# Editing a nanobody against a DUF1643 domain protein

The surface this nanobody covers is one side of a helix, the loop that follows it, and a neighboring stretch where another helix runs out into a loop. It mixes charged side chains, nonpolar patches and exposed backbone, and it belongs to a DUF1643 domain-containing protein from Flavobacteriaceae.

Target sequence: MSNEWIYKTNKDNTARYTLGKQGKRNLICIGINPHYAEPNNLDHTLKRVRNISKNNGYDGWLMLNLYPQRGRYAVNVIPSLQKQIISDNIYFIKEALTLNSYKDVWAAWGGDITEHKYFKYCLEEIYKVLNDDYNWMNYGDLAYKDTHPRHPSRTPDSLTFKKFDIAYYLKEIL

Starting nanobody: QVQLQESGGGLVQAGGSLRLSCAASGNISSFYRLGWYRQAPGKEREFVAAIFKDGLTFYADSVKGRFTISRDNAKNTVYLQMNSLKPEDTAVYYCASSNLSYWGQGTQVTVSS

A model of the two together, with the target as the first chain:
């Protein structure tokens, strides 16, 4: 049935891989890492993702993140564990993509992508899954002198989606 | 532009087997994932199986253990081996690209009791 919740976490709820609503015209949004949001209890960021999606003609949305660990659990760990955490994120992203139709991808991680080198690796792994077969976009103008796509929490509702050149971004910016 | 061509459908008795093929051409980035979907008359299209370029597979619960998806990356061709077929598997089977924007014409599978 359309409008069902999409929601995947790890067992102890320290990571969230997917959160969204199934619709006929769906929008993927990619943030940096999740906070507390869950079905029927969205945080500020997810309320904005839902509302911006609706205002732009999407009746479904899917929130993904570069790194799946929630807020305070997003700490540096040994490389082998971090690789597993990232691999799990990619697994559940792939699962979500088999269940629903997606075409448009909203890049929304903000400038915080530069805070750790592993965020670039996360984005590269997601790009291998989505690649240029999807329509990459950002909401409004890029931040930091046309460098990084804006995070939803600090944008007005009146902006428009613009093409985001993900291949250029990965090669020349990060 | 992605082009998808299914083959291998037909009529088979319950308990029998069929092997479907999906040959993909066009933009190579669209071959990262290929999937099988099916639609019975009067029903919504449903997911059957998918395979990613790295070999990772996903199956609908209704076909797990009976169907096997595989991929020949050199040929950009995906196969669906369907064993222990049931009348409920009767449908048009469609091959679809990564973002589900491109679909083949479908191949009919009919399972008689």
């Amino acid at each position: 049935m359309s409008n069902e919740w999409i929601y995947k976490t790890n067992k102890d709820n320290t990571a969230r891989y997917t959160l969204g609503k199934q619709g006929k015209r769906n929008l993927i949004c990619i943030g940096i890492n999740p906070h507390y949001a869950e079905p029927n209890n969205l945080d500020h960021t997810l309320k904005r993702v839902r509302n911006i999606s609706k205002n732009n003609g999407y009746d479904g949305w899917l929130m993904l993140n570069l790194y799946p660990q929630r807020g305070r659990y997003a700490v540096n760990v040994i490389p082998s564990l971090q690789k597993q955490i990232i691999s799990d994120n990619i697994y559940f992203i792939k699962e979500a993509l088999t269940l629903n139709s997606y075409k448009d991808v909203w890049a929304a991680w903000g400038g915080d992508i530069t805070e750790h080198k592993y965020f670039k690796y996360c984005l590269e792994e997601i790009y291998k899954v989505l690649n240029d077969d999807y329509n990459w976009m950002n909401y409004g103008d890029l931040a930091y002198k046309d460098t990084h796509p804006r995070h939803p929490s600090r944008t007005p509702d009146s902006l428009t989606f613009k093409k985001f050149d993900i291949a250029y971004y990965l090669k020349e910016i990060l | 532009q992605v082009q998808l061509q299914e083959s291998g459908g037909g009529l088979v008795q319950a308990g029998g087997s069929l092997r479907l093929s999906c040959a993909a051409s066009g933009n190579i980035s669209s071959f990262y994932r290929l999937g099988w979907y099916r639609q019975a008359p009067g029903k919504e299209r449903e997911f059957v199986a998918a395979i990613f370029k790295d070999g990772l597979t996903f199956y609908a619960d209704s076909v797990k253990g009976r169907f096997t998806i595989s991929r020949d990356n050199a040929k950009n061709t995906v196969y669906l081996q369907m064993n222990s077929l049931k009348p409920e598997d009767t449908a048009v089977y469609y091959c679809a690209s990564s973002n589900l924007s491109y679909w083949g014409q479908g191949t009919q599978v009919t399972v008689s009791s």

All structures and outcomes here come from a structure prediction model, and real binding may differ. Residues are numbered sequentially along each chain, with no antibody numbering scheme. Each mutant is compared with the parent, meaning the best design so far.

## 1. S101R

The binder's Ser101, in CDR3, only grazes the target's Lys103. What does a long, positive arginine do here?

The prediction is essentially unchanged, and the parent stays. Arg101 forms a salt bridge with the target's Asp133, but exposed ion pairs often earn little, because water already satisfies both charges.

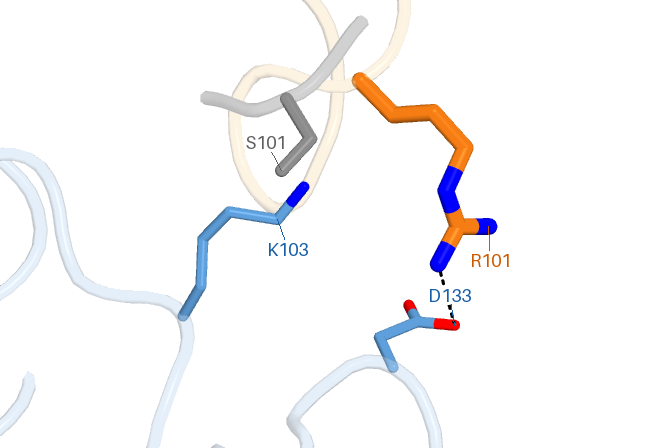
S101R near the target's Lys103 and Asp133, with the old side chain in gray, the new one in orange and target residues in blue. These views use one predicted model apiece and draw its polar contacts as dashes; the text counts only contacts that most of the models share.

## 2. D54Y

Asp54, in the binder's CDR2, makes a salt bridge with the target's Lys94. Can tyrosine take its place?

The mutant is far less likely to bind, by the model, and is set aside. It has no reliable placement on the target. Losing the charge pair, adding a bulky ring, or both could be responsible.

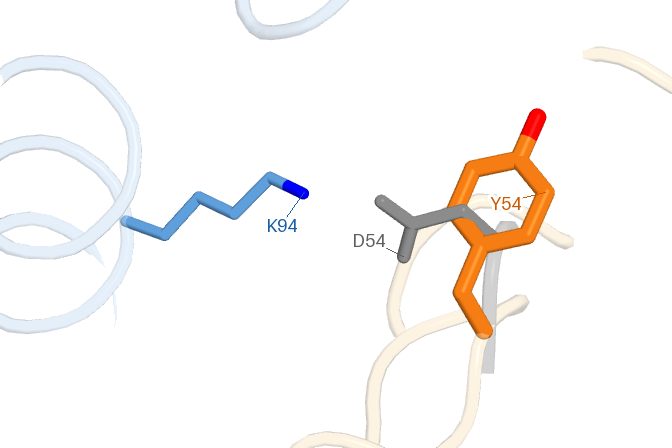
D54Y beside the target's Lys94.

## 3. F58I

The binder's Phe58, also in CDR2, lies across Tyr91, Lys94, Glu95 and Thr98 of the target helix. How does isoleucine, another hydrophobic residue, compare?

It brings a large predicted loss, so Phe58 stays. The model cannot settle on a bound arrangement. A short, branched side chain probably cannot cover the helix as a flat ring does.

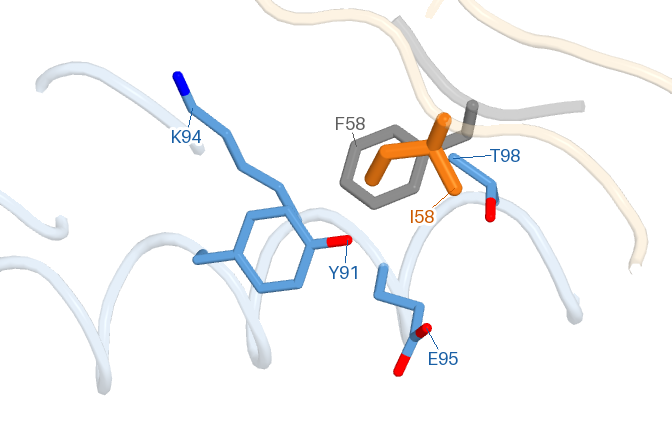
F58I with the target's Tyr91, Lys94, Glu95 and Thr98.

## 4. F58L

Leucine branches farther from the backbone than isoleucine. How does it fare in place of Phe58, against the same stretch of target helix?

This mutant comes out behind in the prediction and is dropped. Leu58 keeps the target's Tyr91, Lys94 and Glu95 but misses Thr98, while the binder's Leu56 gains contact with Lys94. Leucine seems to imitate the ring better than isoleucine, though only in part.

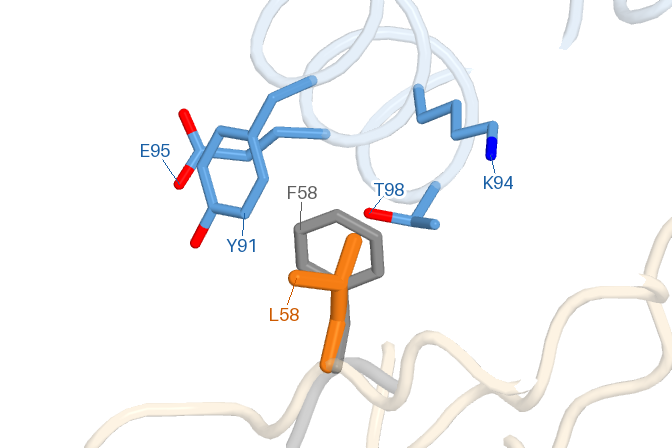
F58L with the target's Tyr91, Lys94, Glu95 and Thr98.

## 5. F58H

Histidine offers a flat ring, smaller and more polar than that of Phe58. What happens when it faces the target's Tyr91, Lys94, Glu95 and Thr98?

The edit is predicted to destabilize the complex severely and is not kept. No dependable binding geometry emerges, which suggests that the position needs nonpolar area as well as flatness.

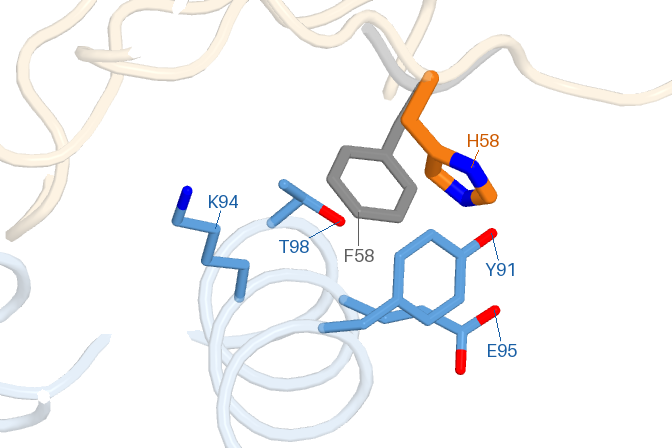
F58H, laid onto the parent's pose, with the target's Tyr91, Lys94, Glu95 and Thr98.

## 6. R33F

Arg33, in the binder's CDR1, rests against the target's Leu97 and hydrogen-bonds to its backbone. What follows from trading it for phenylalanine?

The result is a predicted gain, and this mutant becomes the parent. Phe33 gives up the hydrogen bond but touches both Leu97 and Thr98 of the target, and a broad nonpolar ring plausibly suits their methyl groups. In CDR3, Asn99 gains a backbone hydrogen bond to the target's Ser101, and Leu100 meets the target's Asn100. The binder's Phe58 loses touch with Thr98, so that particular contact appears dispensable.

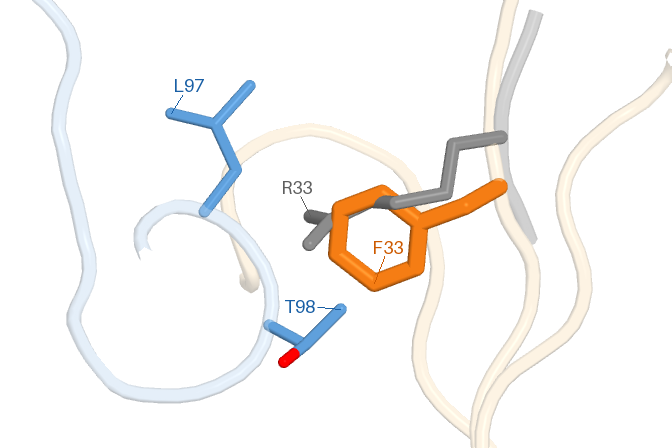
R33F with the target's Leu97 and Thr98.

## 7. F52V

The binder's Phe52, in CDR2, sits against the target's Lys94 and Thr98. Does the smaller valine serve there?

The mutant falls far behind in the prediction, and Phe52 remains. Val52 makes no lasting contact with the target, presumably because it is too short to reach the helix.

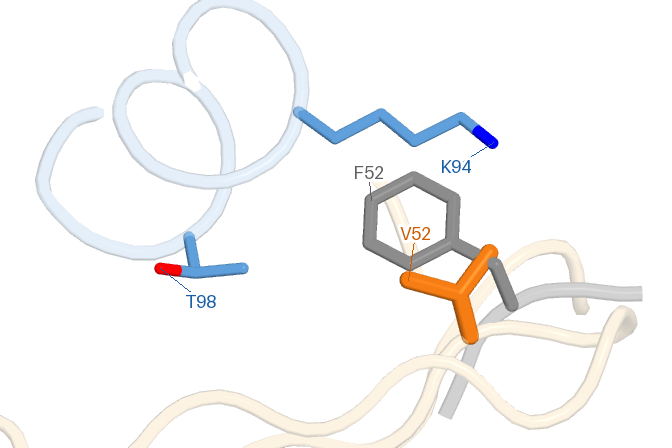
F52V with the target's Lys94 and Thr98.

## 8. F58D

In this parent, the binder's Phe58 touches the target's Tyr91, Lys94 and Glu95. With both a positive and a negative neighbor, how does aspartate do?

By the model, binding becomes much less likely, and the edit is discarded. The nanobody's position on the target is left uncertain. Aspartate removes the nonpolar surface, and repulsion from Glu95 may offset any attraction to Lys94.

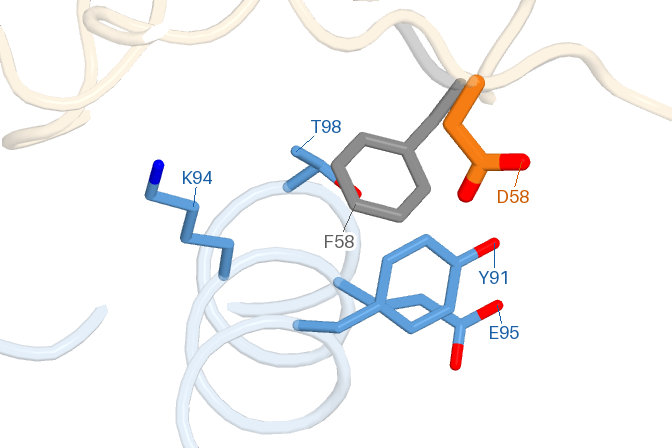
F58D, laid onto the parent's pose, with the target's Tyr91, Lys94, Glu95 and Thr98.

## 9. S98T

The binder's Ser98, in CDR3, has no consistent contact with the target. Does the extra methyl group of threonine matter?

Mutant and parent come out about level in the prediction, so serine is retained. The threonine also stays clear of the target, which probably explains the indifference.

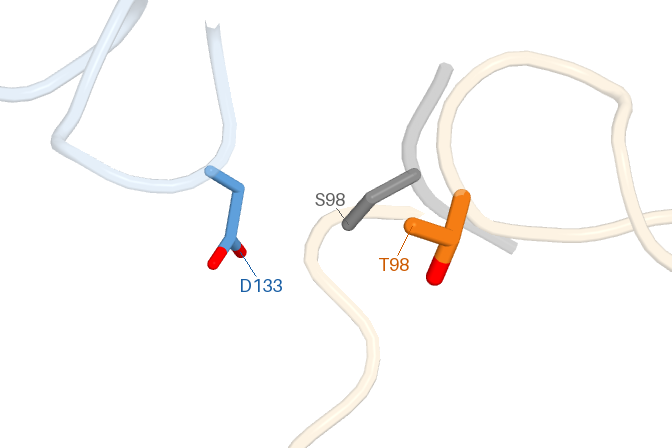
S98T near the target's Asp133.

## 10. Y32A

Tyr32, in the binder's CDR1, touched the target's Val129 in the starting design but has no stable contact in this parent. What does trimming it to alanine do?

The mutant is more likely to bind, by the model, and takes over as the parent. The backbone of Ala32 hydrogen-bonds to the target's Asp133. Removing an idle ring may let the main chain approach that loop.

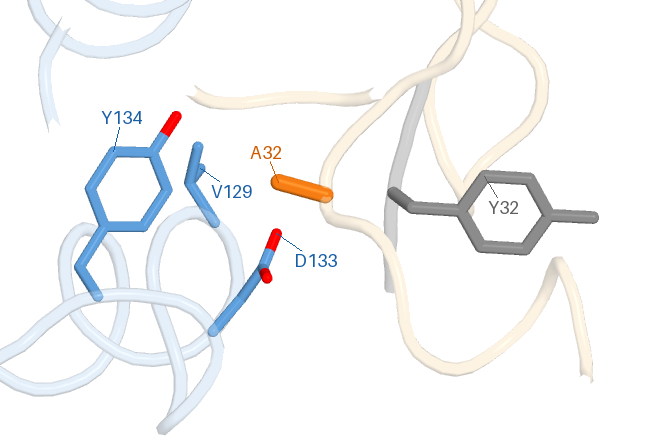
Y32A with the target's Val129, Asp133 and Tyr134.

## 11. A50R

Ala50, in the binder's CDR2, sets its methyl group against the target's Thr98. How does the interface respond to arginine?

A large predicted loss follows, and alanine stays. The model finds no convincing way to dock the mutant. Binder side chains already surround Thr98, likely leaving no room for a long, charged one.

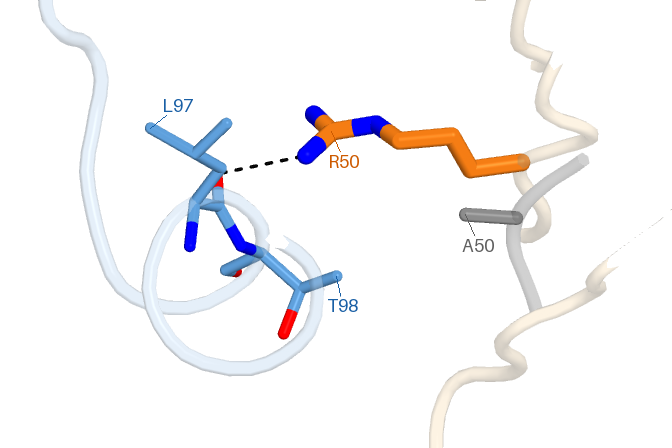
A50R with the target's Leu97 and Thr98.

## 12. F52D

The binder's Phe52 now reaches the target's Val129 as well as Lys94 and Thr98. What if aspartate faces the lysine instead?

The edit is predicted to destabilize the complex and is not carried forward. Asp52 forms a salt bridge with Lys94 but loses Thr98 and Val129. In CDR3, Asn99 gains a hydrogen bond to the backbone of the target's Tyr102, while Leu100 leaves the target's Ser101. The charge pair seems to repay only part of what the ring provided.

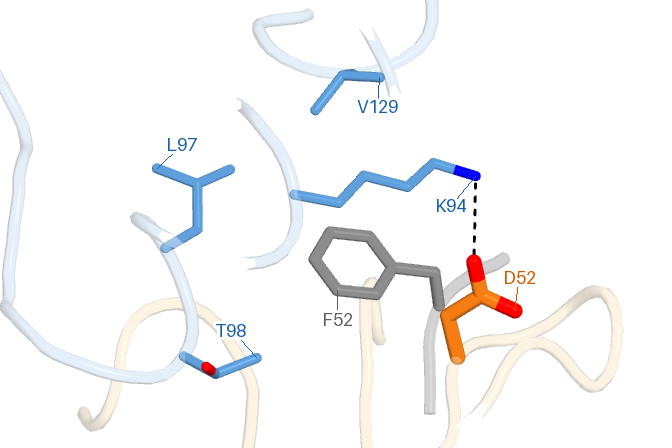
F52D with the target's Lys94, Leu97, Thr98 and Val129.

## 13. F33H

The binder's Phe33 covers the target's Leu97 and Thr98. Is histidine a match for it?

The mutant is less likely to bind, by the model, so the parent stands. His33 holds on to Leu97 alone. The binder's Asn99 gains a hydrogen bond to the backbone of the target's Asp133, but its Leu100 parts from the target's Asn100. The smaller, more polar ring probably fills this patch less well.

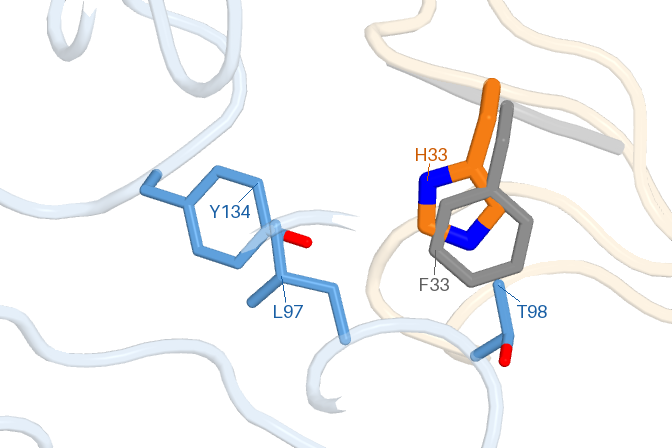
F33H with the target's Leu97, Thr98 and Tyr134.

## 14. L56Y

Leu56, in the binder's CDR2, leans on the target's Tyr91 and Lys94. What does tyrosine change?

This mutant comes out ahead in the prediction and is the new parent. Tyr56 only brushes Lys94, while the binder's Ala32 now nestles against the target's Asp133. These contacts do not clearly explain the gain.

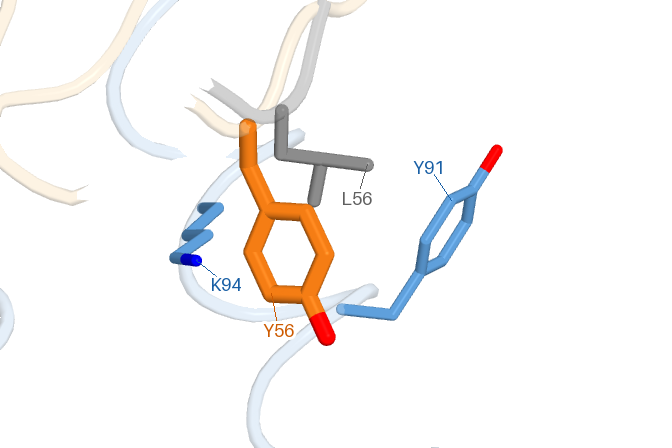
L56Y with the target's Tyr91 and Lys94.

## 15. F52G+L100Y

The binder's Phe52 touches the target's Lys94, Thr98 and Val129, and its Leu100 touches the target's Asn100 and Ser101. What happens when the first becomes glycine and the second tyrosine?

Together they give a steep predicted loss, and neither is kept. The complex has no trustworthy arrangement. Losing the ring at 52 is a plausible cause, given the earlier mutants there, but the effect of the tyrosine cannot be separated out.

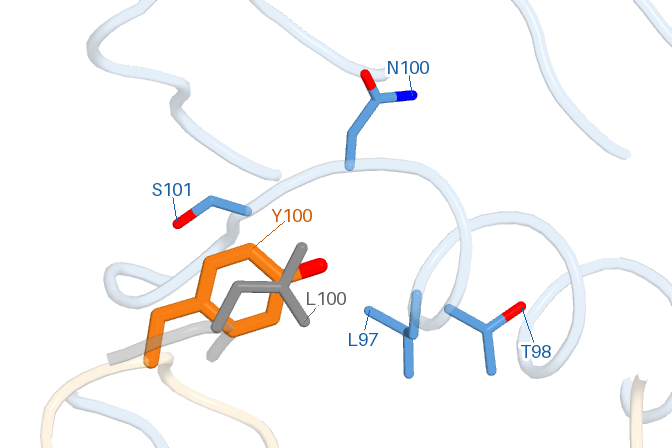
The L100Y edit of this pair, with the target's Leu97, Thr98, Asn100 and Ser101.

## 16. N99T+L100R

The binder's Asn99 touches the target's Tyr102, Lys103 and Tyr134, with hydrogen bonds involving backbone to Ser101 and Asp133. Next to it, Leu100 rests on the target's Asn100 and Ser101. How do threonine and arginine fare in their places?

The pair is predicted to stabilize the complex, and both edits pass into the parent. Thr99 gives up the hydrogen bonds and sits against the target's Lys103, Asp133 and Tyr134. Arg100 stays beside the target's Ser101 and hydrogen-bonds to the backbone of its Leu97, Thr98 and Asn100. The binder's Ser98 also meets Tyr134.

Carbonyl groups at the end of a helix lack their usual partners, so arginine's donors may suit this spot. Neither edit is tested alone, however, so the credit belongs to the pair.

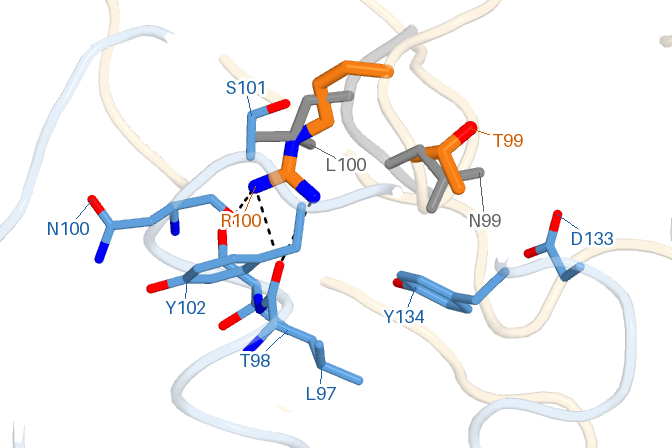
N99T+L100R with the target's Leu97, Thr98, Asn100, Ser101, Tyr102, Asp133 and Tyr134.

## 17. F33L+T99I

The binder's Phe33 lies on the target's Leu97 and Thr98, and its Thr99 on Lys103, Asp133 and Tyr134. What do leucine and isoleucine, respectively, make of these sites?

The prediction puts this mutant far behind, and the parent is kept. Leu33 reaches only Leu97, and Ile99 exchanges the threonine's contacts for a backbone hydrogen bond to the target's Ser101. The target's Thr98 regains the binder's Phe58 but loses Ala50. Both edited sites seem to fit less closely, and either could drive the result.

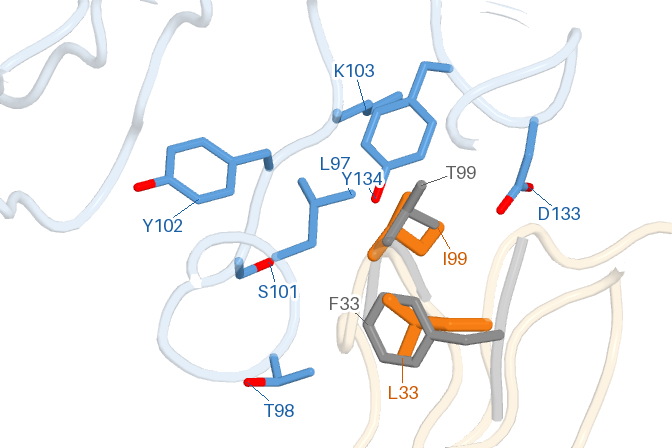
F33L+T99I with the target's Leu97, Thr98, Ser101, Tyr102, Lys103, Asp133 and Tyr134.

## 18. F52N

Asparagine resembles aspartate without the charge. How does it do in place of the binder's Phe52, against the target's Lys94, Thr98 and Val129?

Binding is far less likely, by the model, and the edit is dropped. The mutant cannot be placed with any certainty. Asparagine offers neither the ring's reach nor a salt bridge, which may be why it suffers more than aspartate did.

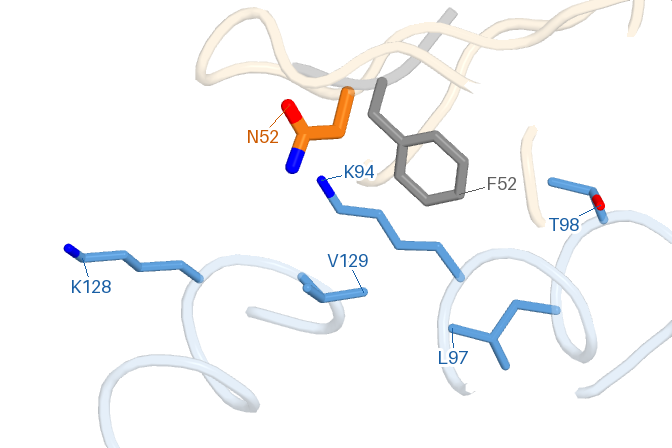
F52N with the target's Lys94, Leu97, Thr98, Lys128 and Val129.

## What this target wants from a binder

The best design is mutant 16, which carries Y32A+R33F+L56Y+N99T+L100R. It comes out far ahead of the starting nanobody in the prediction, and its interface is modelled with confidence.

Final nanobody: QVQLQESGGGLVQAGGSLRLSCAASGNISSFAFLGWYRQAPGKEREFVAAIFKDGYTFYADSVKGRFTISRDNAKNTVYLQMNSLKPEDTAVYYCASSTRSYWGQGTQVTVSS

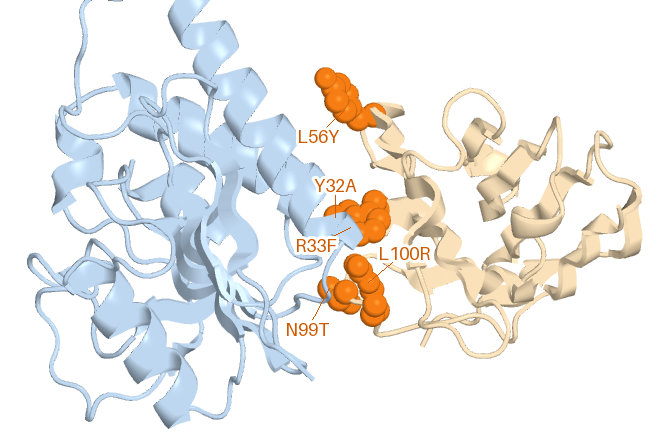
The whole final complex, with the target in pale blue, the binder in pale orange and the side chains that differ from the start as orange spheres.

Along the target helix, the predictions favor broad nonpolar rings. The binder's Phe33 covers Leu97 and Thr98, Phe52 spans Lys94, Thr98 and Val129, and Phe58 lies over Tyr91, Lys94 and Glu95. Tyrosine is preferred to leucine at binder position 56, and in the final model it touches the target's Tyr91. The binder's Asp54 supplies a charge partner for Lys94.

The target's Thr98 is the hub. The binder's small Ala50 fits against it, as does framework Phe47, and framework Tyr37 hydrogen-bonds to its backbone, though these two framework residues are never varied.

Toward the target's loops, the predictions favor compact side chains and hydrogen bonds. The binder's Ala32 bonds to Asp133 through its backbone, and the binder's Ser98 and Thr99 sit against Asp133 and Tyr134. Thr99 is favored jointly with Arg100, which bonds to backbone where the target helix ends.

The edits to avoid, by the model, are smaller or more polar replacements for the phenylalanines at binder positions 33, 52 and 58, a long charged residue at 50, and a bulky neutral one in place of Asp54. A new salt bridge is no assurance of a predicted gain: the one from binder position 101 makes no clear difference, and the one from 52 does not make up for the lost ring.